Q: What chemical problem does this site pose for a binder?

A: The target, a histidine kinase from Rhizobium, presents a largely helical surface where hydrophobic side chains lie beside acidic ones. A binder has to cover the greasy parts without burying charges that lack partners. All structures and binding outcomes here are computed, and none has been checked by experiment.

Q: The target sequence is: MNVAGTTSILLMEDEIFIAMDVENILHGAGFDRIETVSSCRAAEEWLTANDPDLVVMDIELTDGVARAIARSLRDRHIPFIVYTGAQRKMHPDALSFSEGVWLEKPCEPATLLTEVMRCIRQGPTSIVVDGCRESKKTR

The starting minibinder, 92 residues long, is: SGEYFKEKIKRALKKKLEQLKSKKFDREKVTRMFRSLRIFLERLEYSGGIEDDIWEKLMDEFREFYFSLEFKGGSREEVIDALEKFIEALDD

The two are predicted to dock like this:
Amino acid sequence: MNVAGTTSILLMEDEIFIAMDVENILHGAGFDRIETVSSCRAAEEWLTANDPDLVVMDIELTDGVARAIARSLRDRHIPFIVYTGAQRKMHPDALSFSEGVWLEKPCEPATLLTEVMRCIRQGPTSIVVDGCRESKKTR
Amino acid sequence: SGEYFKEKIKRALKKKLEQLKSKKFDREKVTRMFRSLRIFLERLEYSGGIEDDIWEKLMDEFREFYFSLEFKGGSREEVIDALEKFIEALDD
């Protein structure tokens, strides 16, 4: 089973056509396990029951800024990409999302996929040298 | 495939059409939505996920509307009319 086919991705995006665009890019690269939510509440509910390998998120969704979600992802060691129209250095909440990789939307499909693959390589496979770490990640 | 996205696009556009008929018209938000749709459709066309002749007609209609919206500031009625035409083209 290849890495793309086993990778779980949460997409947090409230603009339907942007979400479809990202889904299409990811699906074309073999990522078939994509959950898409349009609100912070829906993301929180999904994250309570699921542990994705990667999150692609906007800073702000229909119900506000996703600060608490970014903190939760950091604390759970889940990599995330901040996919937003906002400039990183001018955003008042940039520090809350500093653990994420920032991409300005729209971006080229290859740029998005490069960062997705980089995040996945660093997360699931890069430094697991004992079963304790692997057990925490997969459970 | 293109049929999967065609149905999703149609459903999203019908929902937006109802919102435009019943709610306050926010031209900037509508313009951003259509820009996002344009980018998505162009990527689908480039990737070969859509039958050429059907999407060429749709893209021609969409480009004419998008140009008008960008430069003429498209009225609520013009946006509604363009959406209805685009949805009809998706129905075949």
């Amino acid at each position: 089973m290849n890495v793309a086919g086993t990778t779980s991705i949460l997409l947090m995006e409230d603009e339907i056509f942007i979400a479809m665009d990202v889904e299409n890019i990811l699906h074309g690269a073999g990522f078939d396990r994509i959950e898409t939510v349009s609100s912070c509440r829906a993301a929180e509910e999904w994250l309570t029951a699921n542990d994705p390998d990667l999150v692609v998120m906007d800073i702000e969704l229909t119900d506000g800024v996703a600060r608490a979600i970014a903190r939760s992802l950091r604390d759970r060691h889940i990599p995330f990409i901040v996919y937003t129209g906002a400039q990183r250095k001018m955003h008042p909440d940039a520090l809350s999302f500093s653990e994420g990789v920032w991409l300005e939307k729209p971006c080229e499909p290859a740029t998005l996929l490069t960062e997705v693959m980089r995040c996945i390589r660093q997360g699931p496979t890069s430094i697991v040298v004992d079963g304790c770490r692997e057990s925490k990640k997969t459970r | 495939s293109g049929e999967y996205f065609k149905e999703k696009i149609k459903r999203a556009l019908k929902k937006k059409l109802e919102q435009l008929k019943s709610k306050k018209f926010d031209r900037e938000k509508v313009t951003r939505m259509f820009r996002s749709l344009r980018i998505f459709l162009e990527r689908l066309e480039y990737s070969g996920g859509i039958e050429d002749d059907i999407w060429e007609k749709l893209m021609d209609e969409f480009r004419e509307f998008y140009f008008s919206l960008e430069f003429k500031g498209g009225s609520r009625e013009e946006v509604i009319d363009a959406l209805e035409k685009f949805i009809e083209a998706l129905d075949d």

How do they meet?

A: Binder I9, A12, L13, M33 and L37, from helices 1 and 2, surround target F17. Binder F40 lies across target M20, D21 and N24, while binder K8 and R43 pair with target E23 and D21. Each round alters the template, meaning the best design so far.

Q: What comes of the binder substitutions M to L at position 33 and L to D at position 37?

A: By the model, binding becomes far less likely. Both original helix 2 residues rest against target F17, and the variant has no reliable placement. Burying a carboxylate beside an aromatic ring is a plausible cause, though the substitutions are not separated.

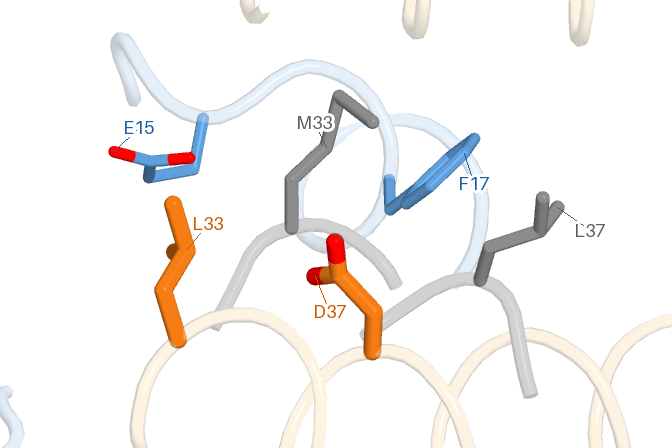
Binder L to D at position 37 and M to L at position 33 near target E15 and F17, with old side chains gray, new ones orange and target residues blue. Throughout, dashed lines are the polar contacts of just the one model drawn; a bond that most other predictions lack is treated as absent in the text.

Q: What about A to L at position 12 with L to D at position 44?

A: This variant is also far less likely to bind, with no dependable predicted pose. Binder A12 fits against target I16 and F17, where leucine may be too large. L44 only grazes target N24, but aspartate there could destabilize helix 2.

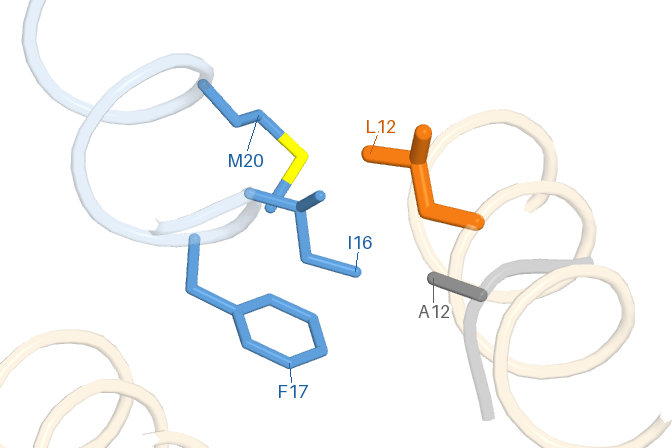
Binder A to L at position 12, beside target I16, F17 and M20.

Q: And F to E at position 5 with F to Y at position 40?

A: The predicted likelihood of binding is about the same, so the template stays. Binder E5 loses most of the old contact with target N24. Y40 still covers target M20 and D21 and now hydrogen-bonds to N24, while binder K8 trades its E23 salt bridge for another N24 hydrogen bond. Gains and losses may cancel.

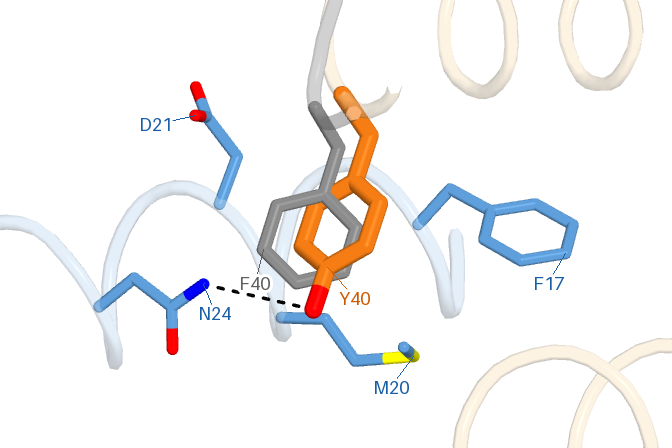
Binder F to Y at position 40, with target F17, M20, D21 and N24.

Q: Next come I to W at position 39 and R to E at position 43.

A: The model finds binding less likely. Binder R43 pairs with target D21, touches P109 and hydrogen-bonds to the C107 backbone; E43 instead brings negative charge near D21, and F40 slips off target N24. W39 keeps the contact with target P106 and adds a D21 hydrogen bond, and binder R32 pairs with target E15, but these apparently cannot compensate.

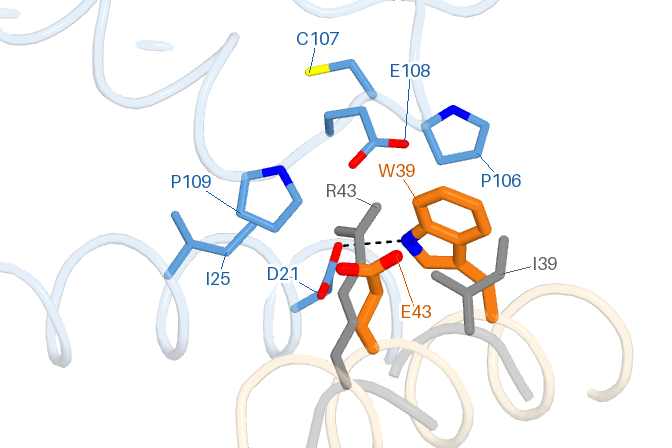
Binder R to E at position 43 and I to W at position 39, near target D21, P106, C107 and P109.

Q: How do R to K at position 32 and R to S at position 43 fare?

A: That design is predicted to be less likely to bind. Neither side chain at binder position 32 holds a lasting target contact, which points toward position 43. Serine hydrogen-bonds to target D21 but is too short to reach C107 or P109, and binder F40 again leaves target N24.

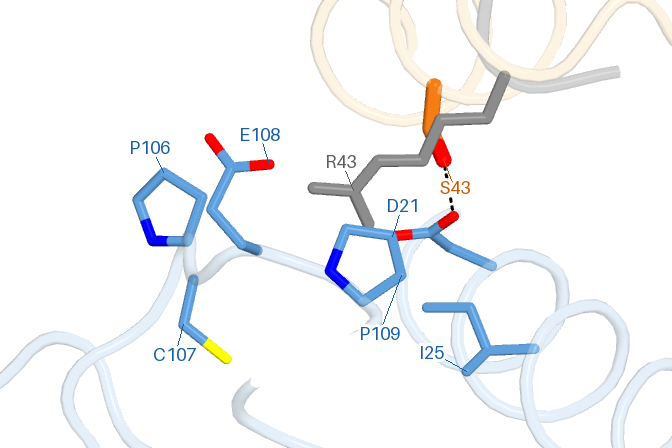
Binder R to S at position 43, facing target D21, C107 and P109.

Q: Suppose we take F to I at position 40 and R to M at position 43.

A: The modelled chance of binding falls sharply, and no trustworthy pose emerges. Isoleucine lacks the broad ring that covers target M20, D21 and N24, and methionine cannot replace arginine's hydrogen bonding. Either loss could matter.

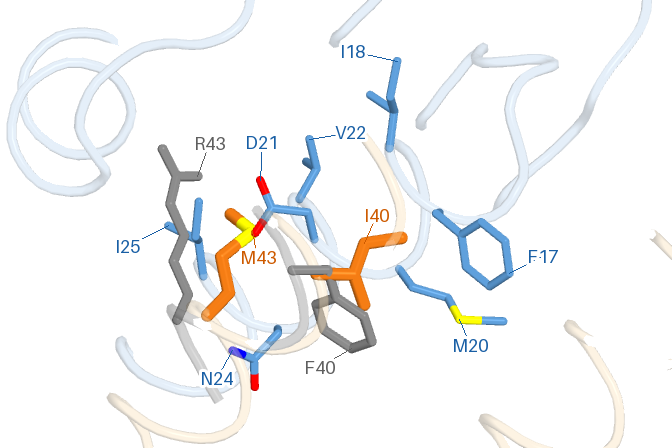
Binder F to I at position 40 and R to M at position 43, overlaid on the template's pose near target M20, D21 and N24.

Q: What follows from S to A at position 36 and G to K at position 49?

A: The binder is more likely to bind, by the model, and both substitutions enter the template. Binder S36 touches target I18, whereas A36 touches F17 as well; a helix-favoring methyl group plausibly suits this hydrophobic spot. In a loop, K49 gains a hydrogen bond to target N24 where glycine has no stable contact. Binder K16 also pairs with target E15. The credit cannot be divided.

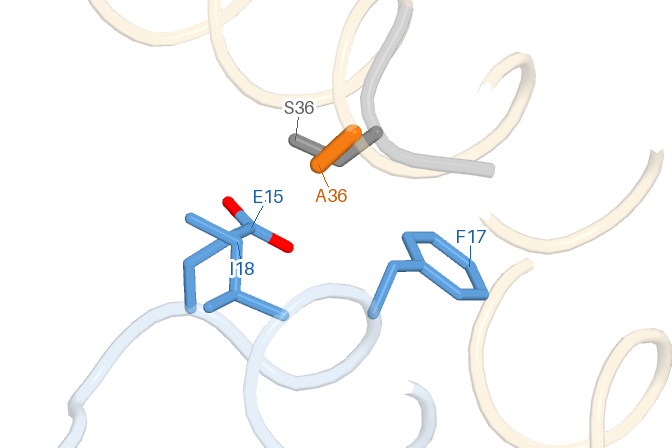
Binder S to A at position 36, beside target E15, F17 and I18.

Q: On that template, what about I to L at position 39 and F to N at position 40?

A: Binding is far less likely in the prediction. Binder L39 preserves the contact with target P106. N40 still touches target M20 and D21 and hydrogen-bonds to the F17 backbone, but it loses N24, as does binder K49. A small amide seems a poor replacement for the ring.

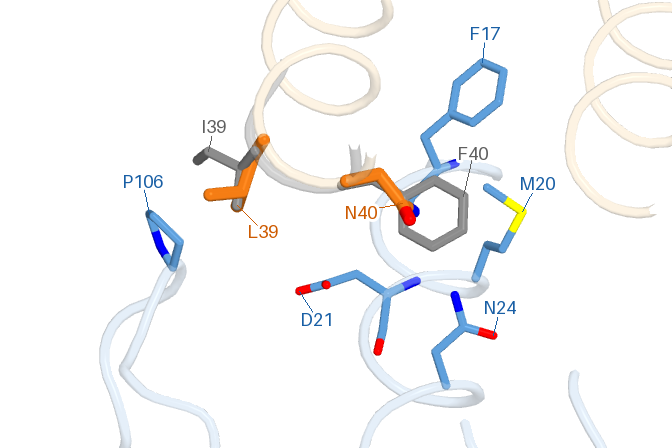
Binder F to N at position 40 and I to L at position 39, with target F17, M20, D21, N24 and P106.

Q: And I to V at position 9 with R to Y at position 43?

A: The model rates this far less likely to bind and cannot place it reliably. Binder I9 only brushes target F17 in this template, though shortening it might loosen the binder's core. Tyrosine removes the salt bridge to target D21 and may fit poorly near P109.

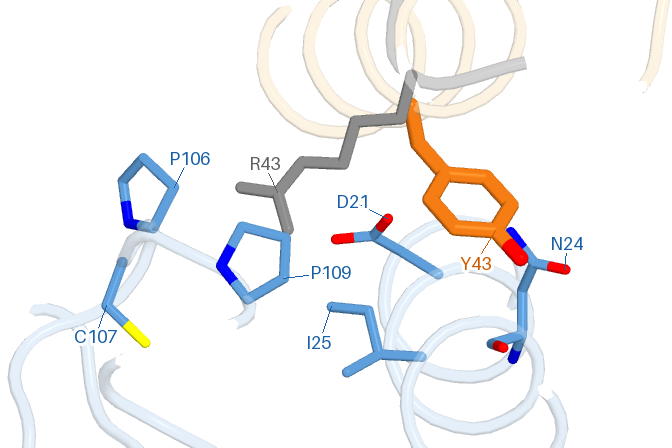
Binder R to Y at position 43, overlaid on the template's pose near target D21, C107 and P109.

Q: What happens with F to Y at position 5 and L to K at position 13?

A: Predicted binding is again far less likely, without a credible pose. Binder F5 now only skims target N24, while L13 sits against target F17. Placing a charge in that hydrophobic cluster is the likelier problem.

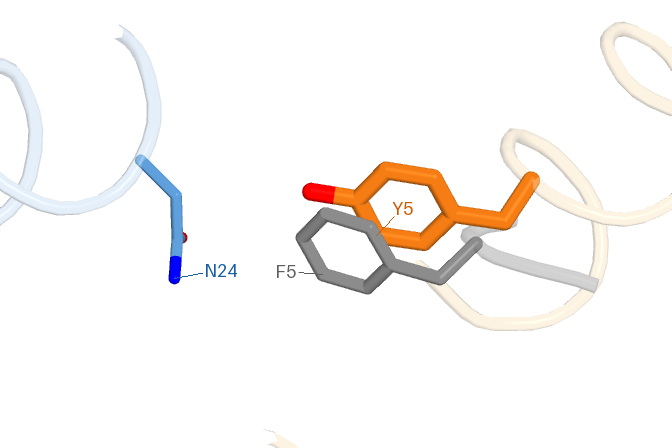
Binder F to Y at position 5, overlaid on the template's pose beside target N24.

Q: Take K to R at position 16 and A to R at position 36.

A: The variant is far less likely to bind, by the model, and its placement is uncertain. Arginine at binder position 16 could in principle keep the salt bridge to target E15. At position 36, it probably overfills the space alanine occupies against target F17 and I18.

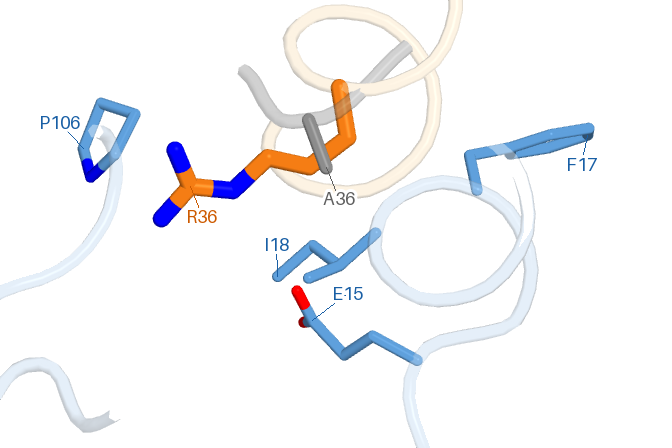
Binder A to R at position 36, near target E15, F17, I18 and P106.

Q: How about A to S at position 12 with F to Y at position 40?

A: Binding becomes less likely, by the model. Binder S12 keeps target I16 and F17 but brings a hydroxyl to hydrophobic neighbors. Y40 covers target M20 and D21 yet loses N24, this time forming no hydrogen bond. New contacts from binder K15 to target I16 and binder A36 to target E15 evidently fall short.

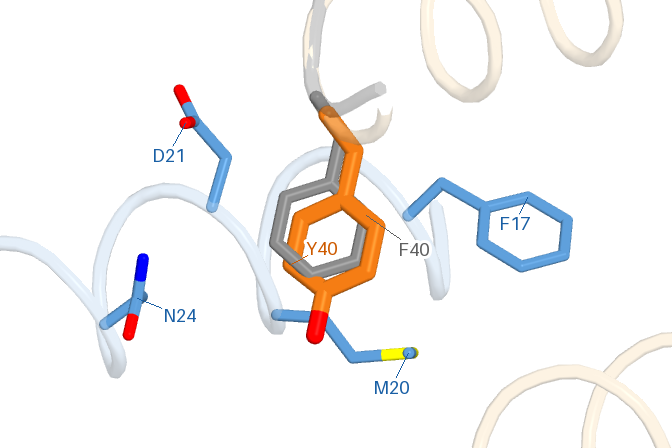
Binder F to Y at position 40, among target F17, M20, D21 and N24.

Q: What of M to T at position 33 and R to H at position 43?

A: The prediction makes this more likely to bind, and it becomes the template. Binder T33 keeps methionine's contacts with target E15 and F17 and adds a hydrogen bond to E15. H43 gives up the salt bridge and the bond to target C107, but hydrogen-bonds to D21 while lying against D21 and P109. The salt bridge therefore appears dispensable, although neither substitution alone can claim the gain.

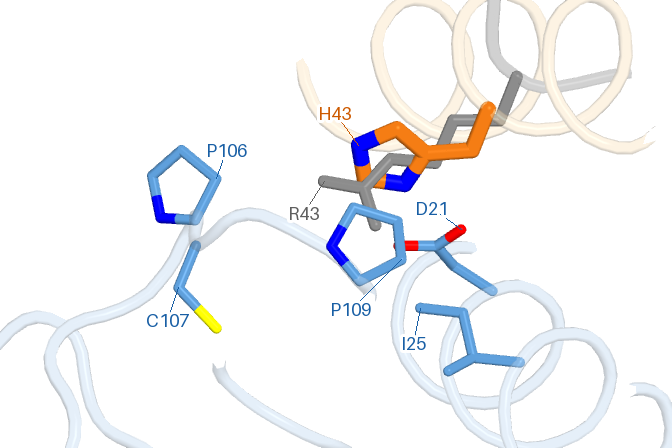
Binder R to H at position 43, with target D21, C107 and P109.

Q: Then K to Q at position 16 and R to H at position 32?

A: The modelled chance of binding hardly moves, and the template is kept. Binder Q16 loses the salt bridge to target E15 and just grazes I16 and F17. H32 lightly touches target E15 and I18, where arginine has no persistent contact, and binder F34 reaches target F17. These additions may offset the loss.

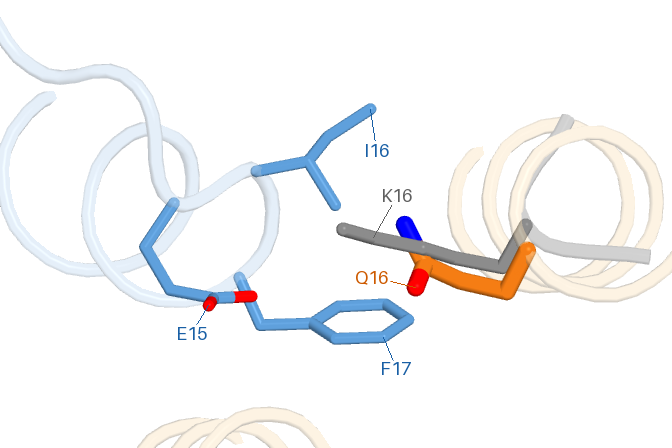
Binder K to Q at position 16, near target E15, I16 and F17.

Q: And L to F at position 13 with K to F at position 15?

A: This is far less likely to bind, according to the model. Binder F13 touches target F17 just as leucine does, and F15 loses only a faint contact with target I16. The contacts do not explain so large a drop.

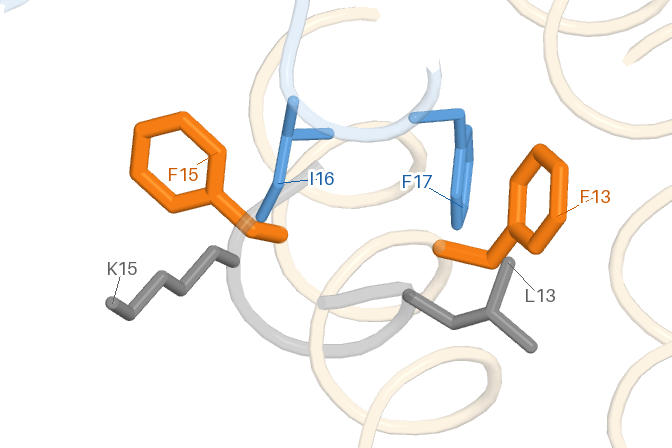
Binder L to F at position 13 and K to F at position 15, beside target I16 and F17.

Q: What about F to S at position 5 and K to L at position 8?

A: The model makes binding less likely. Binder S5 loses the contact F5 makes with target N24. L8 cannot form lysine's salt bridge to target E23 and scarcely reaches M20, and binder A36 loses target F17. Helix 1 seems to give up contacts without replacing them.

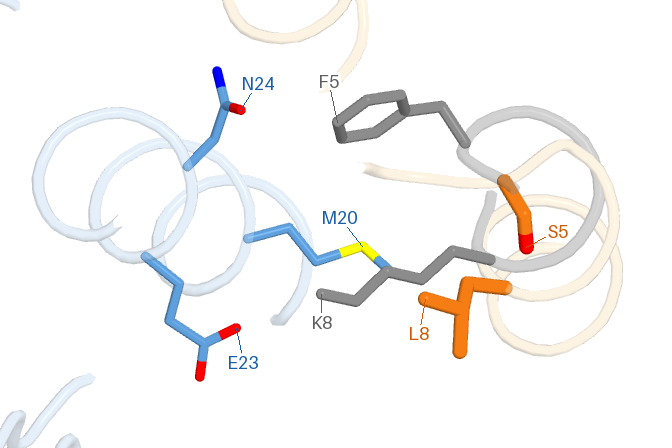
Binder F to S at position 5 and K to L at position 8, with target M20, E23 and N24.

Q: Which design is best overall?

A: The one carrying S to A at position 36, G to K at position 49, M to T at position 33 and R to H at position 43. It has a confidently predicted interface and is far more likely to bind than the start, by the model.

Its sequence is: SGEYFKEKIKRALKKKLEQLKSKKFDREKVTRTFRALRIFLEHLEYSGKIEDDIWEKLMDEFREFYFSLEFKGGSREEVIDALEKFIEALDD

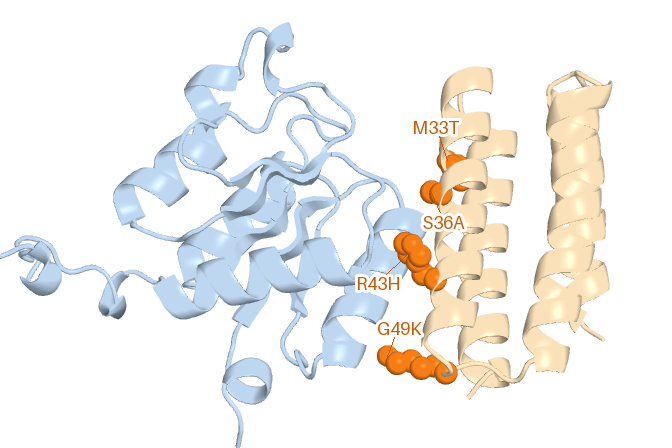
The whole final complex, with the target pale blue, the binder pale orange and side chains that differ from the start as orange spheres.

Q: So what does this target want from a binder?

A: Since substitutions come in pairs, single positions remain inferences. The predictions favor a snug hydrophobic cradle for target F17, with alanines at binder positions 12 and 36 and leucines at 13 and 37. They favor an aromatic ring, preferably phenylalanine, at 40 over target M20 and D21, and a hydrophobic residue at 39 against target P106. Position 43 does best with histidine or arginine, which both hydrogen-bond and pack near target D21 and P109.

Around this core, the favored design sets binder T33 and K16 against target E15, K8 against E23, and F5 and K49 against N24. The predictions argue against charges or extra bulk around target F17, losing the ring at binder position 40, and an acid facing target D21.